Variants of an antibody Fv against a prepilin-type processing-associated protein

The target is the prepilin-type processing-associated H-X9-DG protein from Nitrobacteraceae.

Target sequence: MSALMTKPVAAPTAIAVSEHLDRLELTMEGQRLELSAGRLRAACKCAHCLRARIDGVFPAQFDGIAITTVAPIGGYAVNIGFSDGHVRGIYPWAYLLQLSAA

Starting Fv, numbered sequentially along each chain: VH: QVQLVESGGGVVRPGRSLRLSCAASGFTSDKYVDNWVRQAPGKGLEWVAYIIPGFSITYYRDSVKGRFTISRDDSKNTLYLQMNSLRTEDTAVYYCAREEFDIDGTRPSNNGMDVWGLGTTVTVSS VL: DIVMTQSPLSLSVTPGEPASISCRSSQSLGDQFTSASLDWYLQKPGHSPQLLIYLGSKRASGVPDRFSGSGSGTEYTLKISRVEAEDVGVYYCMQNFEPLPTFGQGTKLEIK

Modelled complex:
């Protein structure tokens, strides 16, 4: 039982993919944030990516990866699809904020 | 067939604790959000808490924050609500409800809370 | 938190006639990627709630096409084109746009 009680993170007031499709641009909590497509892809926690990490075959980096789709999942997350055909990625708002701070 | 079954309700005095369980079966998706929703006698629905498994992300309505803890035991495929410092206003039928994400190599969408349990009754009275 | 206000709170309908239930939010629910993070639920007497409509307008699996949802911004409507006896119950809207979901207060539908 290790779930953290955290302050709710509001949905972004703006979210866009950069002109070259290589970055996600967000306005969260009044701050502009950017996350590269490569970083987002490397941070995916879907079951397929978890298995690849366990099996030692998850790529160290994702060169030339682009964001192809962005769609909301309720009021708490976004699904992001990538140019490698990977569409399973789910990114809660709190997780995106966490990723941007590192 | 998919199913959610709540248990652990009962009658307790204010200040005591209860733990509710919600056993899940028949689900094939590994991506979902689990919710607790309650309904006081003769009243409407009130969301209580949700958990996003895999991210350790939990949210609570303000009136239960600090008193209730939502959690999962993945080995038992069971959702829990630990309710401490219970108050008379916590008296309700408690439902667990799941929103499955339609993740199948296509654009997933939220489907709303498409599966509900039958509810378990919590009564807090002196 | 987003306050969801339903109207009417009670509705009495002759079988075969249409019904309309509105839901107003205290702030816009879909001015980003989400066209509407708004669900409709029905709770029939003695039963658990069931999902009717999600994302403002999409019917859940097994929901008859006489149910339809529409709206945007702060105004949302559930319509039943021809009310049937099994439609009796309490209808709730719920927003899932902000991290803390909130329900409307409910609309009780009865048959005249």
């Amino acid at each position: 039982m290790s779930a953290l009680m955290t302050k709710p993170v509001a949905a972004p007031t703006a979210i866009a993919v950069s002109e070259h499709l290589d970055r996600l641009e967000l306005t969260m909590e009044g701050q502009r944030l950017e996350l590269s497509a490569g970083r987002l892809r490397a941070a995916c926690k879907c079951a397929h990516c978890l298995r690849a990490r366990i099996d030692g075959v998850f790529p160290a980096q994702f060169d030339g990866i682009a964001i192809t789709t962005v769609a909301p999942i309720g009021g708490y997350a976004v699904n992001i699809g990538f140019s490698d055909g990977h569409v399973r990625g789910i990114y809660p708002w709190a997780y995106l904020l966490q990723l941007s701070a590192a | 067939q998919v199913q959610l079954v709540e248990s652990g309700g009962g009658v307790v005095r204010p200040g005591r604790s209860l733990r509710l369980s919600c056993a899940a079966s028949g689900f094939t998706s590994d991506k979902y959000v689990d919710n607790w929703v309650r309904q006081a006698p003769g009243k409407g629905l009130e969301w209580v808490a949700y958990i996003i498994p895999g991210f350790s992300i939990t949210y609570y309505r303000d009136s239960v924050k600090g008193r209730f803890t939502i959690s999962r035991d993945d080995s038992k495929n069971t959702l829990y609500l630990q309710m401490n410092s219970l108050r008379t206003e916590d008296t309700a039928v408690y439902y667990c409800a799941r929103e499955e994400f339609d993740i199948d190599g296509t654009r997933p969408s939220n489907n709303g809370m498409d599966v509900w349990g039958l509810g378990t009754t919590v009564t807090v009275s002196s | 938190d987003i306050v969801m206000t339903q109207s009417p709170l009670s509705l009495s309908v002759t079988p075969g006639e249409p019904a309309s239930i509105s839901c107003r939010s205290s702030q816009s629910l879909g001015d980003q990627f989400t066209s509407a993070s708004l669900d409709w639920y029905l709770q029939k007497p003695g039963h658990s709630p069931q999902l009717l409509i999600y994302l403002g307008s999409k019917r859940a699996s097994g929901v008859p096409d006489r149910f339809s949802g529409s709206g945007s911004g702060t105004e949302y409507t559930l319509k039943i084109s021809r009310v049937e006896a099994e439609d009796v119950g309490v209808y709730y809207c719920m927003q899932n746009f902000e991290p803390l979901p909130t329900f409307g207060q409910g609309t009780k539908l009865e048959i005249k």

All structures and outcomes described here are computed predictions, and real binding may differ.

The first trial pairs heavy-chain Y50W with light-chain N96T, and predicted association with the target seems to hold. One side chain stays aromatic and the other small and polar, but neither design is placed reliably enough to assign contacts. The starting Fv remains the parent, the design that receives each new mutation until a better variant replaces it.

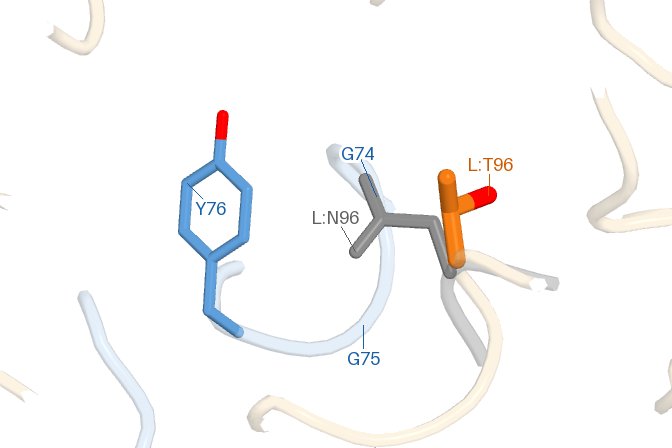
Light-chain N96T near target G74, G75 and Y76, with the old side chain gray, the new one orange and target residues blue. The close-ups each come from a single predicted structure, whose polar contacts are dashed; the text goes by what most predictions agree on, which may be fewer bonds.

The modelled grip of the variant carrying heavy-chain F55R and I103V loosens. A charge replaces a ring in CDR-H2 and a CDR-H3 side chain shortens, but the loss cannot be divided between them.

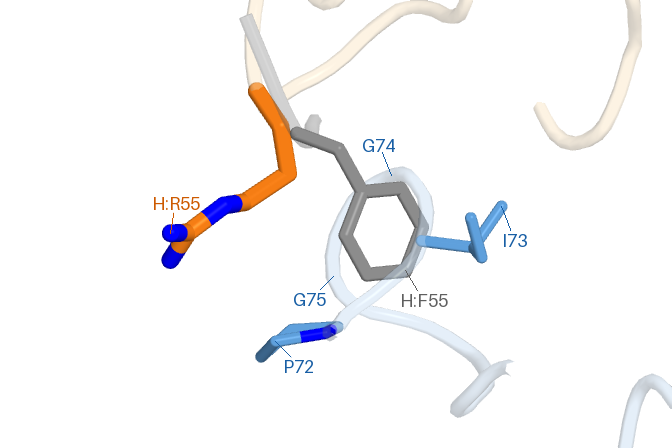
Heavy-chain F55R near target P72 to G75, with the parent overlaid on the variant's pose.

The heavy-chain F55Q variant looks like a worse binder than the parent in the prediction. Its position on the target is uncertain, but this lone mutation suggests that a polar amide substitutes poorly for the hydrophobic ring.

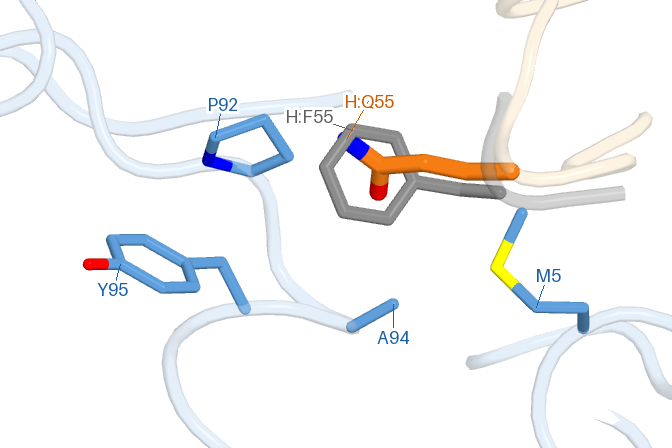
Heavy-chain F55Q near target M5, P92, A94 and Y95, with the parent overlaid on the variant's pose.

Consider heavy-chain G54F with I57M. The pair leaves predicted binding about the same and is not kept. CDR-H2 appears to tolerate an added ring together with a more flexible hydrophobic side chain, though no dependable contacts show how.

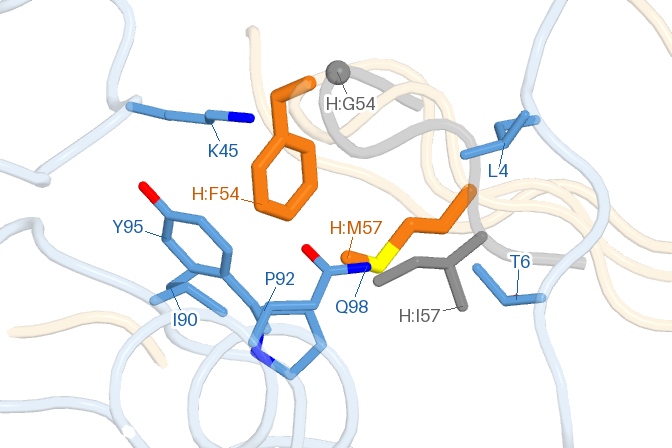
Heavy-chain G54F and I57M near target residues including K45, I90, P92 and Y95.

With heavy-chain V33Q and F55E, the computed association seems to deteriorate. Both mutations exchange hydrophobic surface for polar groups. The result agrees with the other replacements of heavy-chain F55, although the pose is unresolved and V33Q may contribute.

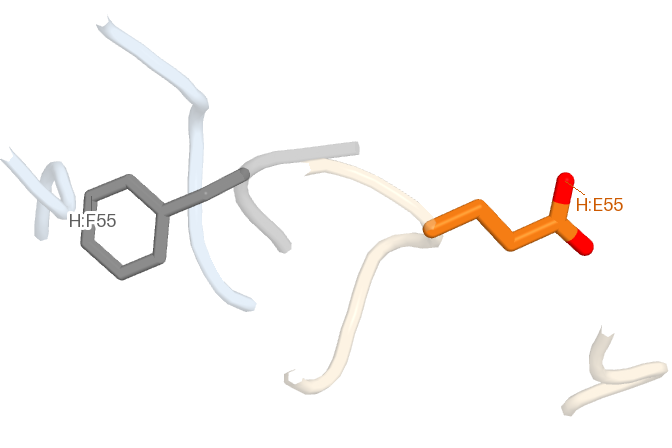
Heavy-chain F55E, with the parent overlaid on the variant's pose and no target residue near enough to draw.

The predicted grip of the heavy-chain G54Q and F55R variant weakens. Arginine has now fared badly beside two different partners, which points to the missing phenylalanine as the common cause, without trustworthy contacts to confirm it.

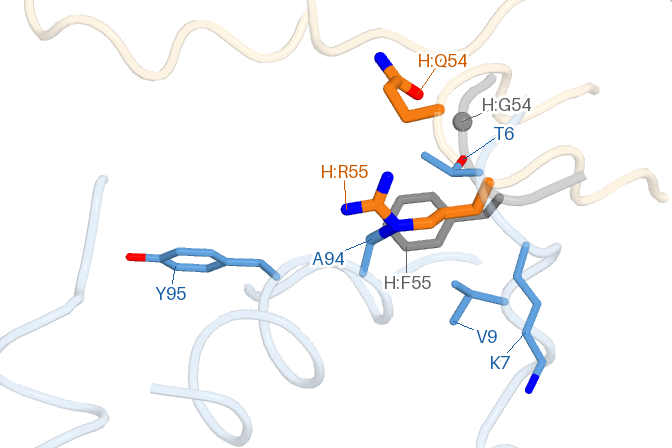
Heavy-chain G54Q and F55R near target T6, K7, V9, A94 and Y95, with the parent overlaid on the variant's pose.

The heavy-chain Y50Q variant is modelled as a poorer binder than the parent. Tryptophan is tolerated here in the first trial, alongside another mutation, so the position may need an aromatic ring. This inference rests on the outcomes alone.

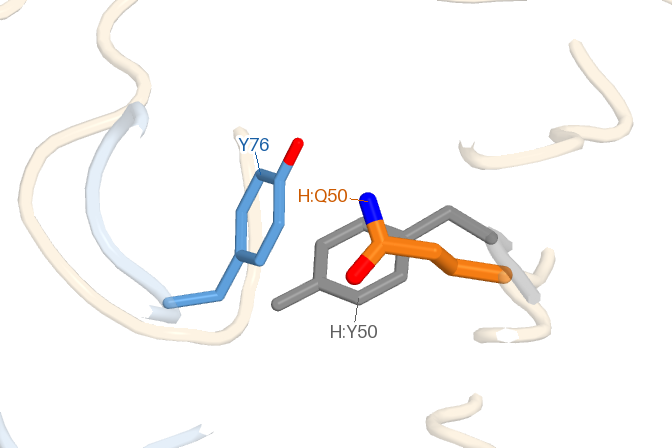
Heavy-chain Y50Q near target Y76.

The next mutation is heavy-chain F55V, which hurts predicted binding. The pose is again uncertain, but valine is nonpolar, so hydrophobicity alone seems insufficient. The size or flat face of phenylalanine probably matters too.

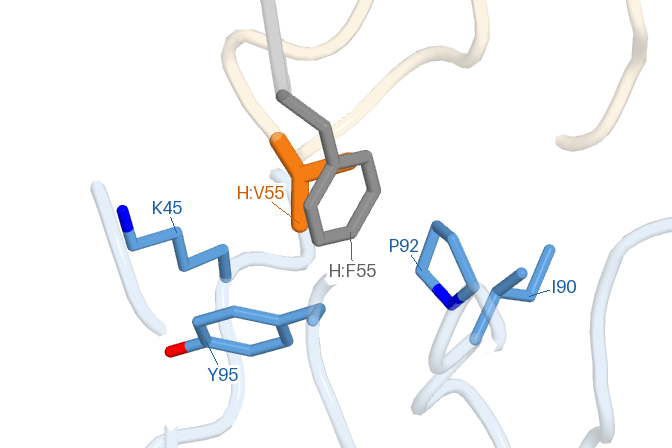
Heavy-chain F55V near target K45, I90, P92 and Y95.

With heavy-chain V33Y and light-chain F97I, the Fv is expected to grip the target less well. CDR-H1 gains a bulky ring while CDR-L3 loses one, and no reliable structure distinguishes their effects. The parent is still the starting Fv.

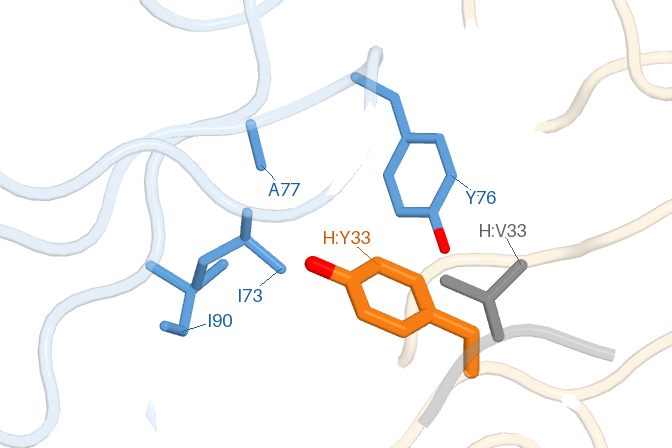
Heavy-chain V33Y near target I73, Y76, A77 and I90.

With heavy-chain K31E and P108V, predicted association improves greatly. Unlike its parent, this variant has a well-defined pose. In CDR-H1, heavy-chain E31 rests against target C46 and I90 and hydrogen bonds to the backbone of A47. In CDR-H3, heavy-chain V108 nestles among target I73, N79, R88 and I90, with a hydrogen bond from its own backbone to N79. Replacing proline frees a backbone amide while keeping a nonpolar side chain, and the charge reversal may suit a surface bearing target K45 and R88. Neither mutation is tested alone, and both pass into the new parent.

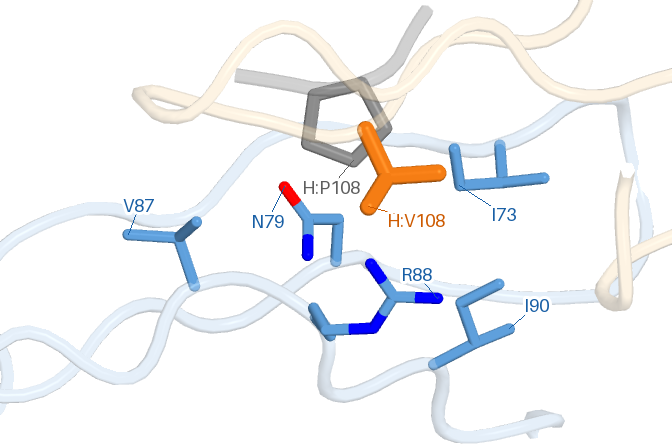
Heavy-chain P108V near target I73, N79, V87, R88 and I90.

The computed grip of the heavy-chain S56G variant tightens. Neither residue touches the target consistently, and heavy-chain K65 loses its contact with target M5, so the contacts do not explain the gain. Glycine may let CDR-H2 turn more easily. The mutation is carried forward.

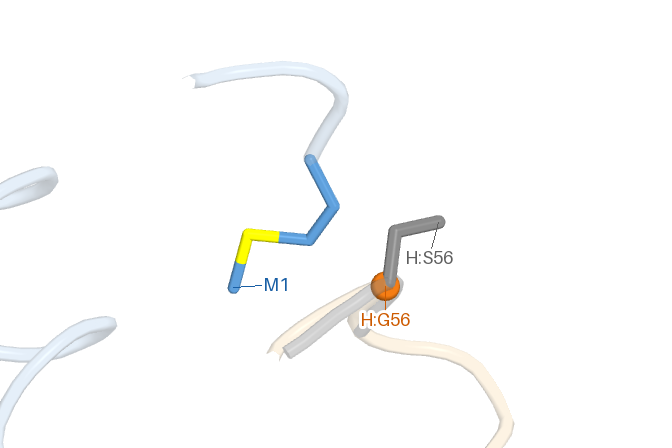
Heavy-chain S56G near target M1.

The variant combining heavy-chain E99I and light-chain Q32L is predicted to be a far worse binder than the parent. Heavy-chain E99 hydrogen bonds to target Y76, whereas isoleucine can only lie against it. The pose shifts, drawing heavy-chain I52 and F101 off that tyrosine and breaking the bond between heavy-chain V108 and target N79, despite new CDR-H2 contacts with target M5 to K7. Light-chain residue 32 only grazes target I15 in either form, making the lost glutamate the likelier, though unproven, cause.

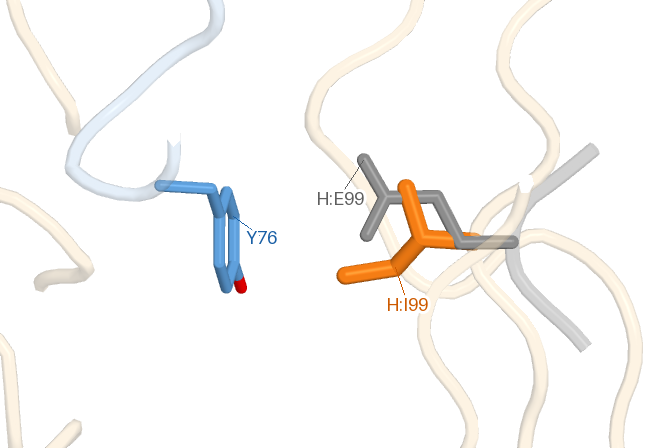
Heavy-chain E99I near target Y76.

Now consider light-chain Q32M with P99E. Together they impair modelled binding. The methionine gains contact with target P12, A14 and I15. However, light-chain P99 sits against target P8 and A10, whereas glutamate merely brushes P8, and a charge plausibly suits this nonpolar stretch poorly. Heavy-chain I57 also leaves target A94, and heavy-chain Y59 loses its hydrogen bond to the backbone of target V9. The parent is unchanged.

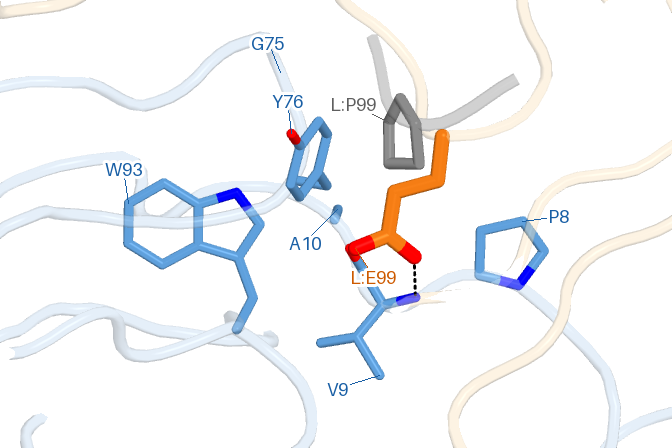
Light-chain P99E near target residues including P8, V9 and A10.

With light-chain D31N and T34I, the Fv is expected to grip the target better. Where the aspartate has no lasting contact, asparagine, which can donate a hydrogen bond, bonds to the backbone of target P12. The threonine only skims target P72, while the more hydrophobic isoleucine lies against target W93.

Elsewhere, heavy-chain I57 and Y59 meet target M5 and T6, respectively, and heavy-chain T58 forms a backbone-to-backbone hydrogen bond with target M5. In exchange, heavy-chain I52 leaves target Y76, and hydrogen bonds are lost from heavy-chain Y59 to target V9 and from light-chain N96 to target G75. The credit belongs to the pair, and both mutations join the parent.

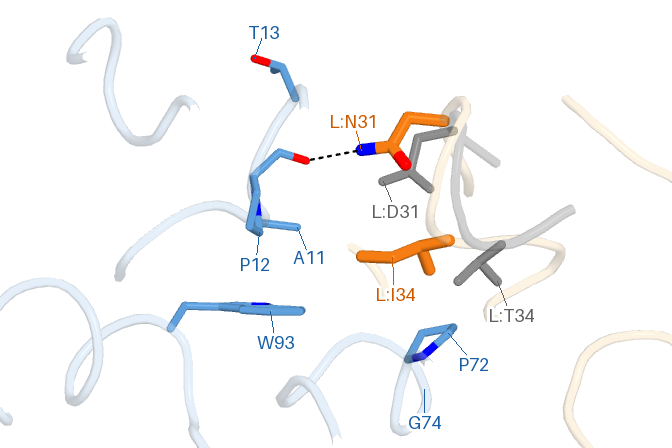
Light-chain D31N and T34I near target residues including P12, P72 and W93, with the parent overlaid on the variant's pose.

The predicted grip of the variant with heavy-chain T58F and light-chain S37D loosens. The phenylalanine reaches target A3, but the backbone bond to target M5 disappears. Heavy-chain Y59 loses its packing with target T6 and its bond to target K7, and heavy-chain R107 its bond to target P72. The aspartate sits more closely against target G74 than serine does, and CDR-L1 adds contacts with target T13, A14 and P72. The extra packing apparently fails to repay the lost hydrogen bonds, and neither mutation is kept.

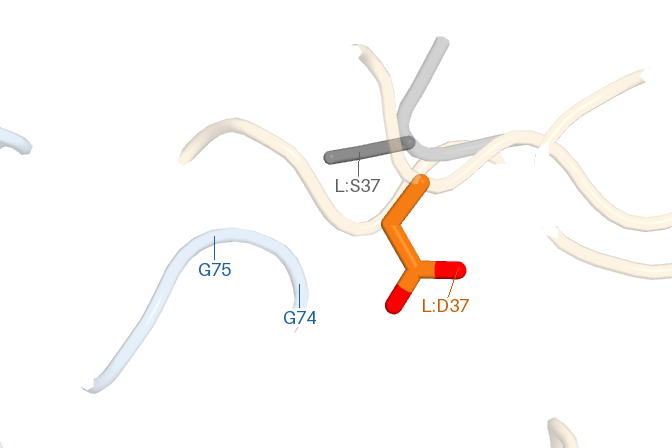
Light-chain S37D near target G74 and G75.

The heavy-chain G56D and N110S variant looks like a weaker binder than the parent in the model. Heavy-chain N110 lies along target I73 and hydrogen bonds to the backbone of G74, whereas the shorter serine scarcely reaches I73 and loses the bond. The aspartate, like the glycine, makes only glancing contacts, but heavy-chain I57 trades target M5 and A94 for T6, and heavy-chain T58 loses its bond to target M5. A new salt bridge from heavy-chain E31 to target R88 and renewed contact between heavy-chain I52 and target Y76 do not appear to compensate. Either mutation could be responsible.

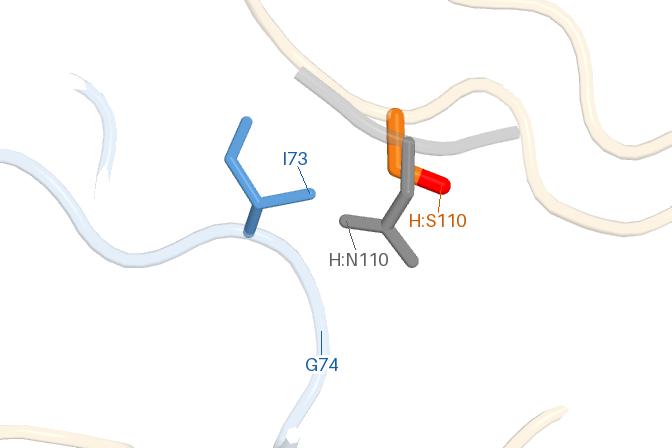
Heavy-chain N110S near target I73 and G74.

The best design of the series therefore carries heavy-chain K31E, S56G and P108V with light-chain D31N and T34I. Its interface is modelled with confidence, and it is predicted to bind far better than the starting Fv.

Its sequence is: VH: QVQLVESGGGVVRPGRSLRLSCAASGFTSDEYVDNWVRQAPGKGLEWVAYIIPGFGITYYRDSVKGRFTISRDDSKNTLYLQMNSLRTEDTAVYYCAREEFDIDGTRVSNNGMDVWGLGTTVTVSS VL: DIVMTQSPLSLSVTPGEPASISCRSSQSLGNQFISASLDWYLQKPGHSPQLLIYLGSKRASGVPDRFSGSGSGTEYTLKISRVEAEDVGVYYCMQNFEPLPTFGQGTKLEIK

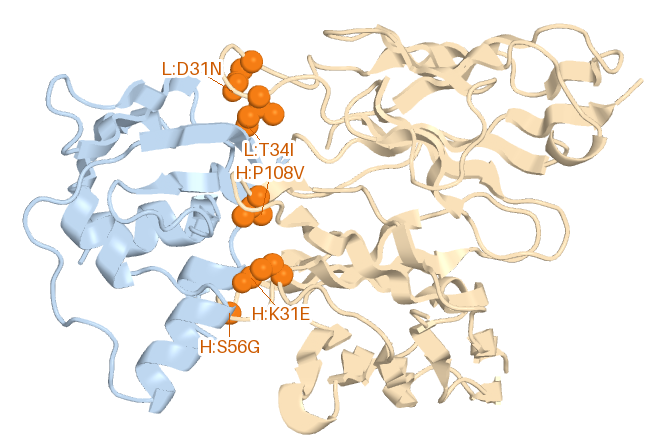
The final complex, with the target pale blue, the Fv pale orange and side chains that differ from the start shown as orange spheres.

Against this target, the predictions favor a binder that surrounds target Y76 with both nonpolar surface, from heavy-chain V33, Y50 and F101, and hydrogen bond partners, from heavy-chain E99 and light-chain N96. They favor phenylalanine at heavy-chain 55, where it lies against target K45, P92 and Y95. Around target A47, R88 and I90, the preferred combination is an acidic heavy-chain residue 31 and a nonpolar residue 108 with a free backbone amide, while heavy-chain D30 forms a salt bridge with target R88.

Glycine is favored at heavy-chain 56, beside the run from I57 to Y59 that holds the target's N-terminal segment. In CDR-L1, the predictions prefer a neutral amide at light-chain 31 together with a hydrophobic residue at 34, while light-chain F33 covers a nonpolar patch around target V70 and P72. They argue most directly against removing the rings at heavy-chain 50 and 55. On the evidence of paired mutations, they also discourage placing a charge at light-chain P99 or giving up the hydrogen bonds of heavy-chain T58, E99 and N110, even when new packing appears in return.